Designing a nanobody against a MarR family regulator

A leucine ends the target's chain, at the tip of a short loop that follows a helix, and the starting nanobody rests against it. The target is a DNA-binding MarR family transcriptional regulator from Pseudomonadota. All structures and binding outcomes here come from computation, and none has been measured.

Target sequence: MQTNNIGFLLTDIIRLMRREYSKSDLCMTPMQARALVYVSHCEGIRQVQLAEMLDIQPITLARLIDQLAEDELVERRPDPKDRRAYGLYLMDKSAPLLEKIDIEVKRVREKALQGLTEEQANALQGALSVMHKNLSTDLSL

Starting nanobody: QVQLQESGGGLVQPGGSLRLSCAASGTELGLRNVGWYRQAPGKERELVASIISVVVTEYAESVEGRFTISRDNVKNTLYLQMNSLKPEDTAMYYCRDENTDSWGQGTQVTVSS

Folding the sequences together gives this model.
Amino acid sequence: MQTNNIGFLLTDIIRLMRREYSKSDLCMTPMQARALVYVSHCEGIRQVQLAEMLDIQPITLARLIDQLAEDELVERRPDPKDRRAYGLYLMDKSAPLLEKIDIEVKRVREKALQGLTEEQANALQGALSVMHKNLSTDLSL
Amino acid sequence: QVQLQESGGGLVQPGGSLRLSCAASGTELGLRNVGWYRQAPGKERELVASIISVVVTEYAESVEGRFTISRDNVKNTLYLQMNSLKPEDTAMYYCRDENTDSWGQGTQVTVSS
Repeated sequence: MQTNNIGFLLTDIIRLMRREYSKSDLCMTPMQARALVYVSHCEGIRQVQLAEMLDIQPITLARLIDQLAEDELVERRPDPKDRRAYGLYLMDKSAPLLEKIDIEVKRVREKALQGLTEEQANALQGALSVMHKNLSTDLSL
Repeated sequence: QVQLQESGGGLVQPGGSLRLSCAASGTELGLRNVGWYRQAPGKERELVASIISVVVTEYAESVEGRFTISRDNVKNTLYLQMNSLKPEDTAMYYCRDENTDSWGQGTQVTVSS
């Protein structure tokens, strides 16, 4: 086999998983849901950092955060160490939405892993974690 | 420069619990790949638990269901909650920032009757 095509396979699997998410009755875009999840795991994250994590332009993220703030899901708070910088924090209204997101993430994961043994699924996660660590080495914030 | 300081180790009976803490300075742990490792005498250092990609947790099979990794971004501290401790968990426990390959000095956990 000339190439393994891991990159193409991973990209296409992500596309197919996103299509499965779109079948949910979740009233938000996949990017909005991802942003909310990242804020839930890293309250205080700055918009520039979150835009890098989501691989989108800062202006695109700013508009997305404005929408989430208008829906009372997140808020901006000034950084105590730098008053010109803002961090992102969850508002209480986000909690039930995060629960619904978690349910959908689990549903799609279970469908994607159908036919694998528990040992195979664990080995897959282990391999993906190693790949992520290899590509993350020497990164700075 | 990144500095990591572990605490919370000690002597505990089998079945007991401990919570390890790793206070960080010189970096913000919230976005980093971070983890807990342990090393028993005469053995290689092994991964116990980690958080990668901000949201993904990973556990060694021997501790899954008993240990929980977490972090508090306000306190800039990584935690390891250890329940149902066994003598096999006896080791020096280390906190690690995976992105910079920075290690703390370690905290000893000893499980014996």

Residues are numbered sequentially along each chain, not by an antibody scheme. That last leucine is the target's L141, and the binder meets it with L31 of CDR1. CDR2 lies against helical target residues, including Y38, H41, M53 and H132, while CDR3 reaches the backbone of S136. Each variant is made from the running best and compared with it.

1. What does R32Y do in CDR1, where the binder's arginine only grazes the target's L139 and L141? It is predicted to boost binding and becomes the running best. The tyrosine lies against the target's M53, H132, S136, L139 and L141. Elsewhere, the binder's E28 gains a salt bridge to R46, and its V55 reaches V37. An aromatic ring probably suits this cluster of methionine and leucines better than a flexible, charged chain.

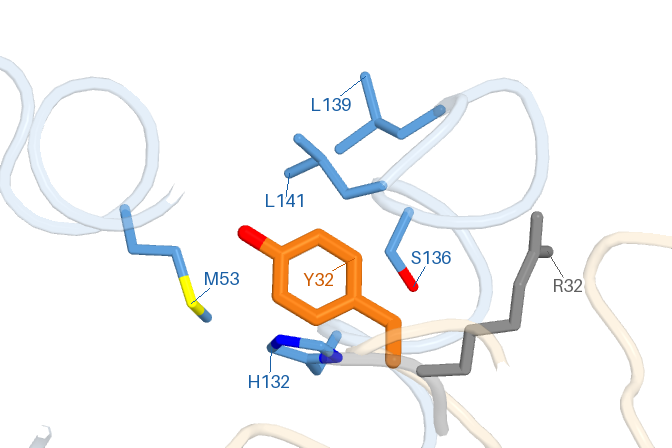
R32Y beside the target's M53, H132, S136, L139 and L141, with the old side chain gray, the new one orange and target residues blue. Dashes in these pictures mark polar contacts in a single prediction; only those that persist from model to model count as bonds in the text.

2. In CDR2, the binder's S53 lightly touches the target's M53 and H132. How does S53N fare? The modelled interaction gets stronger, and the substitution is carried forward. Asparagine keeps those light contacts and also brushes the target's Y38. Its extra reach may help, though such faint contacts explain little.

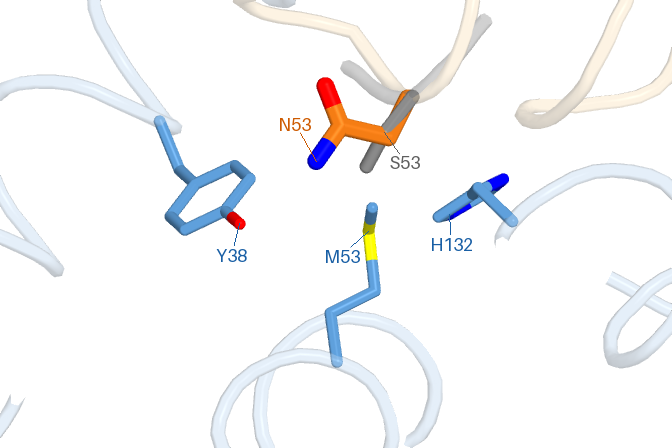
S53N with the target's Y38, M53 and H132.

3. The binder's L31 nestles against the target's I45, Q49 and M53, and its backbone hydrogen-bonds to that of L141. What follows from L31V? The substitution is predicted to diminish binding and is dropped. Valine keeps the backbone bond and touches M53 and L141, but loses I45 and Q49. It seems too short to span this patch.

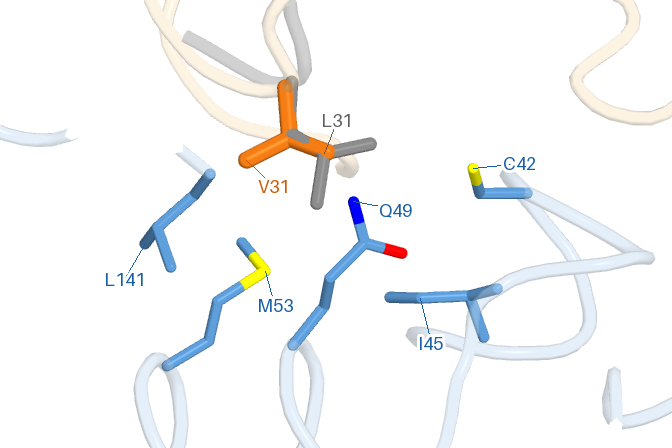
L31V among the target's I45, Q49, M53 and L141.

4. What about Y32W, which enlarges the ring that meets the target's M53, H132, S136, L139 and L141? This variant is predicted to destabilize the complex, so tyrosine stays. Tryptophan retains the other contacts but loses L139, suggesting that the shape of the ring matters more than added area.

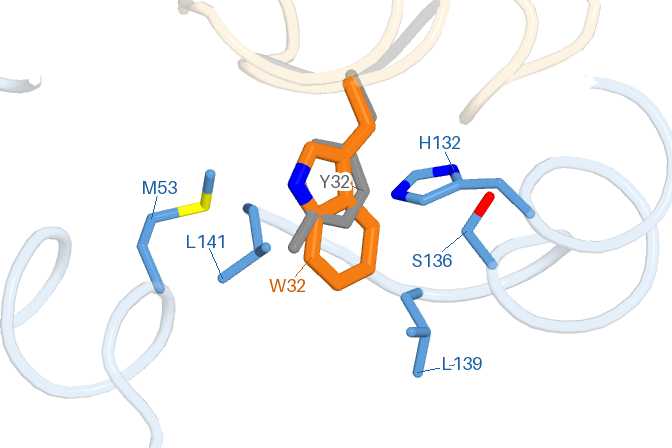
Y32W beside the target's M53, H132, S136, L139 and L141.

5. With N53 now in the binder, what happens when Y32R returns arginine to the tyrosine's place between the target's M53 and terminal loop? The modelled interaction gets much weaker. Arginine hydrogen-bonds to the backbone of L139 but reproduces none of the ring's packing. The binder's L31 also loses its backbone bond to L141, and V55 leaves the target's V37. The new polar contact apparently cannot repay these losses, and Y32 is retained.

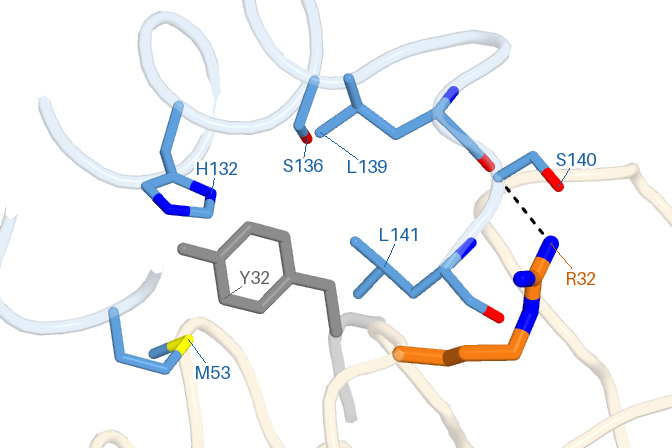
Y32R with the target's M53, H132, S136, L139 and L141.

6. V54, in the binder's CDR2, sits against the target's Y38, H41 and M53. How does the site respond to V54F? Predicted binding diminishes, and valine stays. Phenylalanine trades H41 for C42 and I45, and the binder's framework N73 gains contacts nearby. However, its L31 loses the backbone bond to L141, Y32 loses touch with that leucine, and V74 leaves the target's Y89. The larger side chain probably shifts the whole binder.

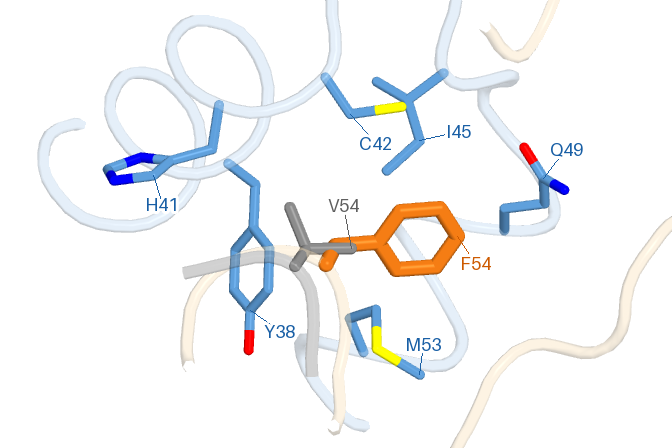
V54F among the target's Y38, H41, C42, I45 and M53.

7. Y32S keeps a hydroxyl but removes the ring that lies against the target's M53, H132 and terminal loop. What is the result? The complex is predicted to be strongly destabilized, and the variant is discarded. Serine makes no lasting contact. Despite gains in CDR2, the binder loses the E28 salt bridge, the L31 backbone bond and the V55 contact with the target's V37. The ring seems to steady contacts well beyond its own.

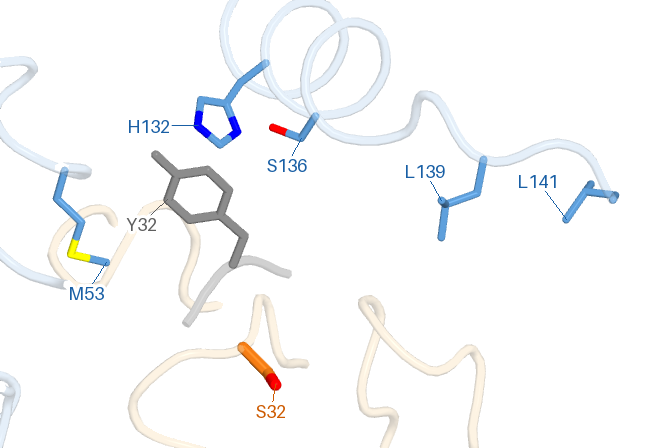
Y32S near the target's M53, H132, S136, L139 and L141.

8. In CDR3, the binder's E98 forms a salt bridge with the target's K133, and N99 hydrogen-bonds to the backbone of L141. What do E98D and N99K do together? They are predicted to stabilize the complex, and both join the running best. The shorter aspartate keeps the salt bridge, while lysine lies along the target's S140 and L141. Its long chain may suit this loop, but neither substitution can be credited alone.

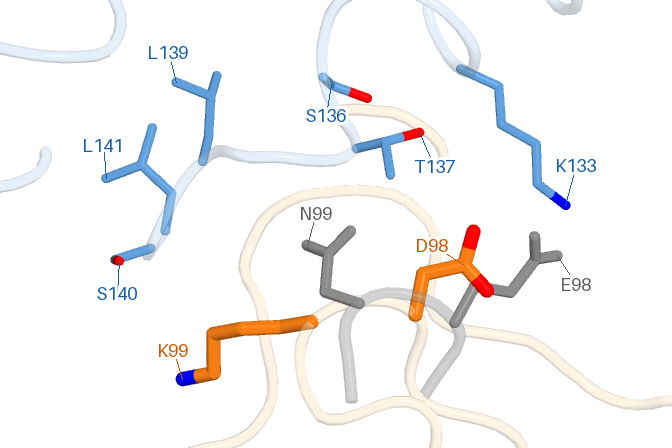
E98D and N99K with the target's K133, S140 and L141.

9. The binder's G30, in CDR1, makes only glancing contact with the target's L141. What comes of adding a side chain through G30Y? Predicted binding falls sharply, so glycine remains. The tyrosine reaches the target's I45 and Q49, and the binder's N53 gains a hydrogen bond to Y38. Yet E28 loses its salt bridge and L31 its backbone bond. The loop may need glycine's small size or its backbone freedom.

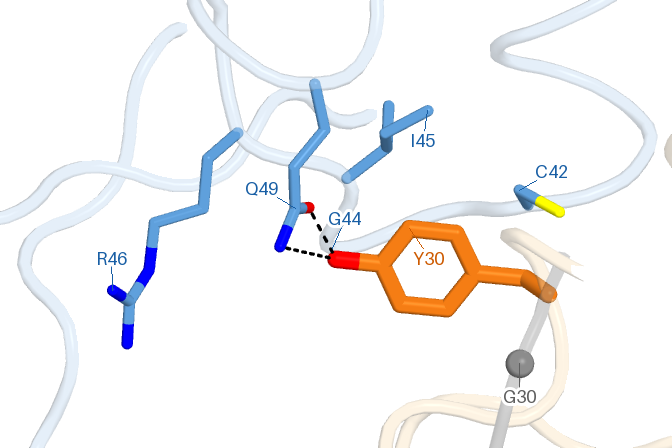
G30Y near the target's I45, R46 and Q49, with the old binder laid onto the new pose.

10. How does K99V compare with the binder's lysine, which runs along the target's S140 and L141? The modelled interaction gets weaker, and lysine is kept. Valine only skims the target's S136, T137 and L139, and the L31 backbone bond to L141 disappears. Length, positive charge or both probably help here.

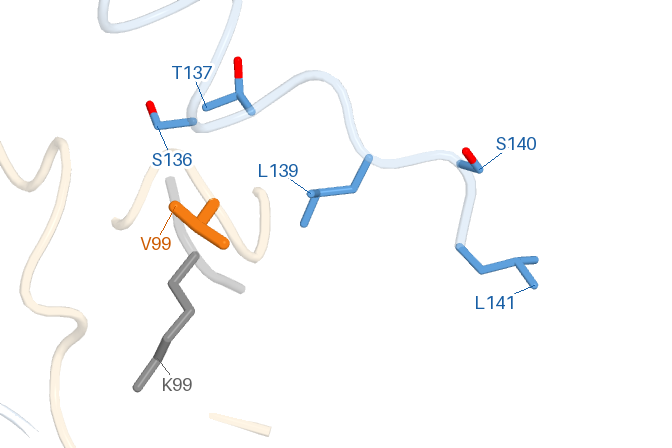
K99V beside the target's S136, T137, L139, S140 and L141.

11. What if G30D, Y32V and V54H arrive together? The binder's glycine grazes the target's L141, its tyrosine sits between M53 and the terminal loop, and its valine meets Y38, H41, C42 and M53. The combination is predicted to diminish binding greatly and is set aside. No reliable binding arrangement emerges, so new contacts cannot be read. Each position has already fared worse with another replacement, but the loss cannot be divided among them.

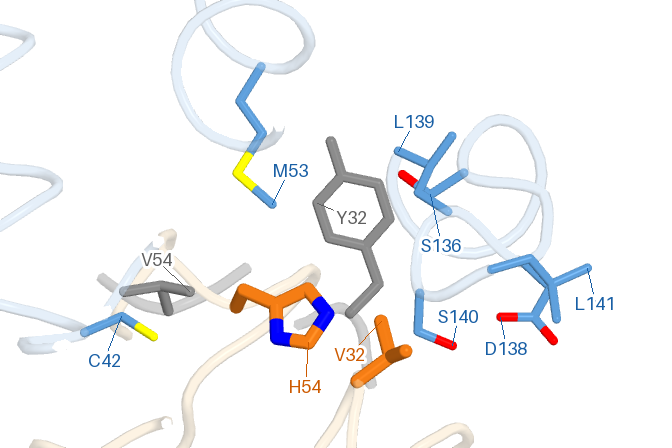
Y32V and V54H with the target's C42, M53, S136, L139 and L141.

12. Y32F removes the hydroxyl from the ring beside the target's M53 and terminal loop, while N53D charges a binder residue that brushes Y38, M53 and H132. Where does this pair lead? It is predicted to destabilize the complex, and neither substitution is kept. Phenylalanine touches the same residues as tyrosine, and aspartate settles against H132 alone. The missing hydroxyl or the new charge could be responsible, and the contacts do not settle which.

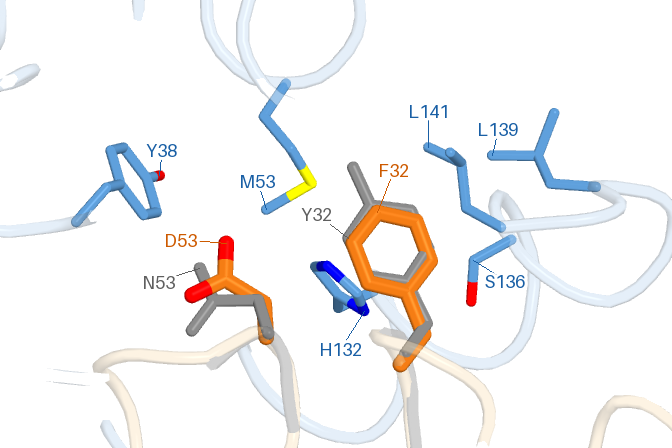
Y32F and N53D with the target's Y38, M53, H132, L139 and L141.

13. The binder's N33 hydrogen-bonds to the target's S136, E58 lightly touches S129, and T100 has no stable contact. What do N33Y, E58N and T100R, one in each CDR, bring? Together they are predicted to boost binding, giving a new running best. Y33 rests against the target's H132 and K133, hydrogen-bonding to the histidine and to the lysine's backbone. R100 bonds to the backbone of S140 and L141, while N58 still only skims S129. The binder's Y32 gives up H132 and S136, and K99 moves from S140 to hydrogen-bond with S136. A firmer hold on this helix and its loop is a plausible reason, though no single substitution is isolated.

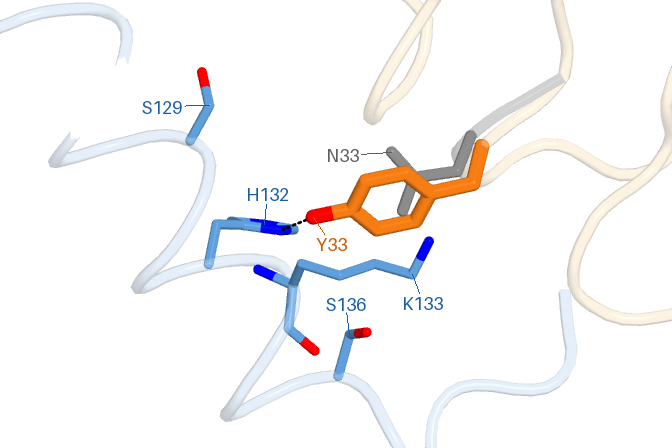
N33Y beside the target's S129, H132, K133 and S136.

14. The binder's Y32 now meets the target's M53, L139 and L141, with a backbone bond to the last, while Y33 engages H132 and K133. What is the effect of Y32T with Y33L? The modelled interaction gets far weaker, and both tyrosines stay. Threonine merely grazes H132 and S136, and leucine keeps contact with K133 but makes no hydrogen bonds. The binder's L31 also lets go of L141. Losing ring surface and polar anchors together probably loosens CDR1.

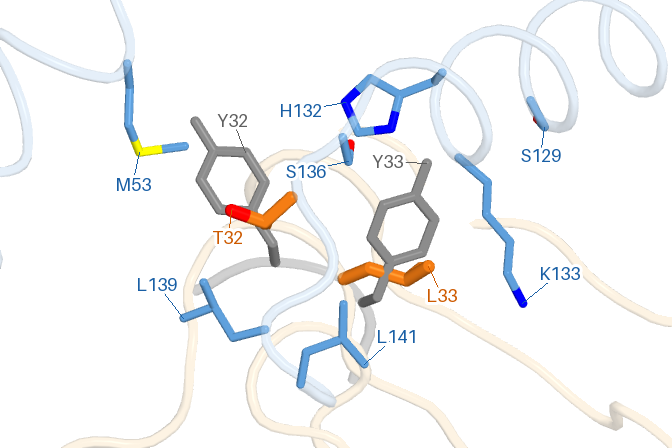
Y32T and Y33L with the target's M53, H132, K133, S136, L139 and L141.

15. What does D98T change, given that the binder's aspartate forms a salt bridge with the target's K133? Predicted binding stays about the same, and the running best keeps D98. Threonine makes no persistent contact, and the backbone of the binder's T57 loses a hydrogen bond to the target's Q125. The salt bridge seems to add little, perhaps because water competes for these charges.

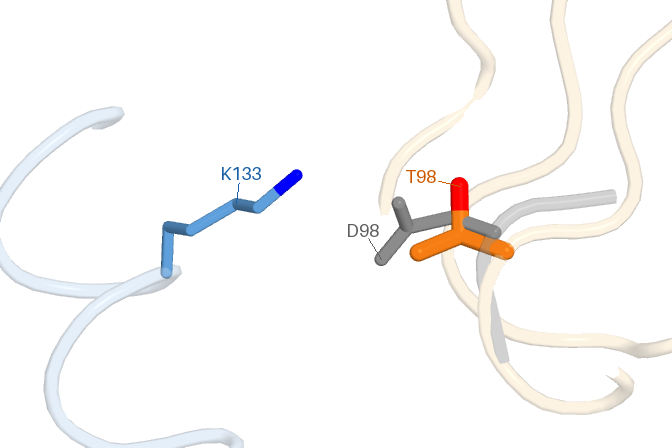
D98T with the target's K133.

16. The binder's I52, in CDR2, leans on the target's H132. How does I52F fare? It is predicted to diminish binding, so isoleucine stays. Phenylalanine touches both S129 and H132, but the binder's L31 and Y32 lose their backbone bonds to L141, and K99 loses a hydrogen bond to S136. As at position 54, extra bulk seems to gain local contact while disturbing the hold on the end of the target's chain.

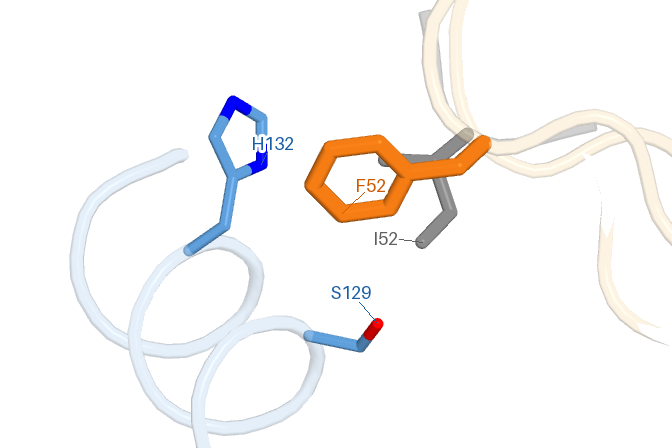
I52F beside the target's S129 and H132.

The best design overall is variant 13, carrying R32Y, N33Y, S53N, E58N, E98D, N99K and T100R. Its interface is modelled with confidence, and it is predicted to bind far more strongly than the starting nanobody.

Final sequence: QVQLQESGGGLVQPGGSLRLSCAASGTELGLYYVGWYRQAPGKERELVASIINVVVTNYAESVEGRFTISRDNVKNTLYLQMNSLKPEDTAMYYCRDDKRDSWGQGTQVTVSS

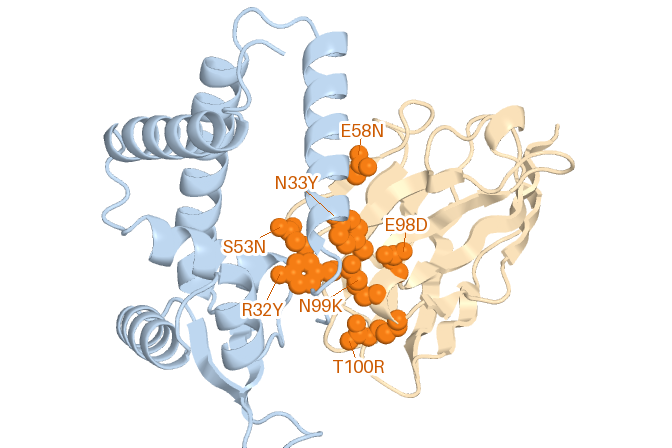
The whole final complex, with the target pale blue, the binder pale orange and the side chains that differ from the start as orange spheres.

The predictions favor a binder that holds the target's terminal loop, especially L141, together with M53 and the helix bearing H132. In CDR1, they favor glycine at 30, leucine's reach at 31 and tyrosine at 32, where arginine, serine and tryptophan all do worse. Tyrosine at 33 and arginine at 100 supply hydrogen bonds to the helix and loop, though their support comes only from combined substitutions. Lysine is preferred to valine at 99, while the charge at 98 appears dispensable.

In CDR2, the predictions favor asparagine over serine at 53, and branched aliphatic side chains at 52 and 54, against the target's H132 and its patch around Y38. They argue against aromatic bulk at binder positions 30, 52 and 54, and against new contacts that come at the cost of the backbone bond between the binder's L31 and the target's L141.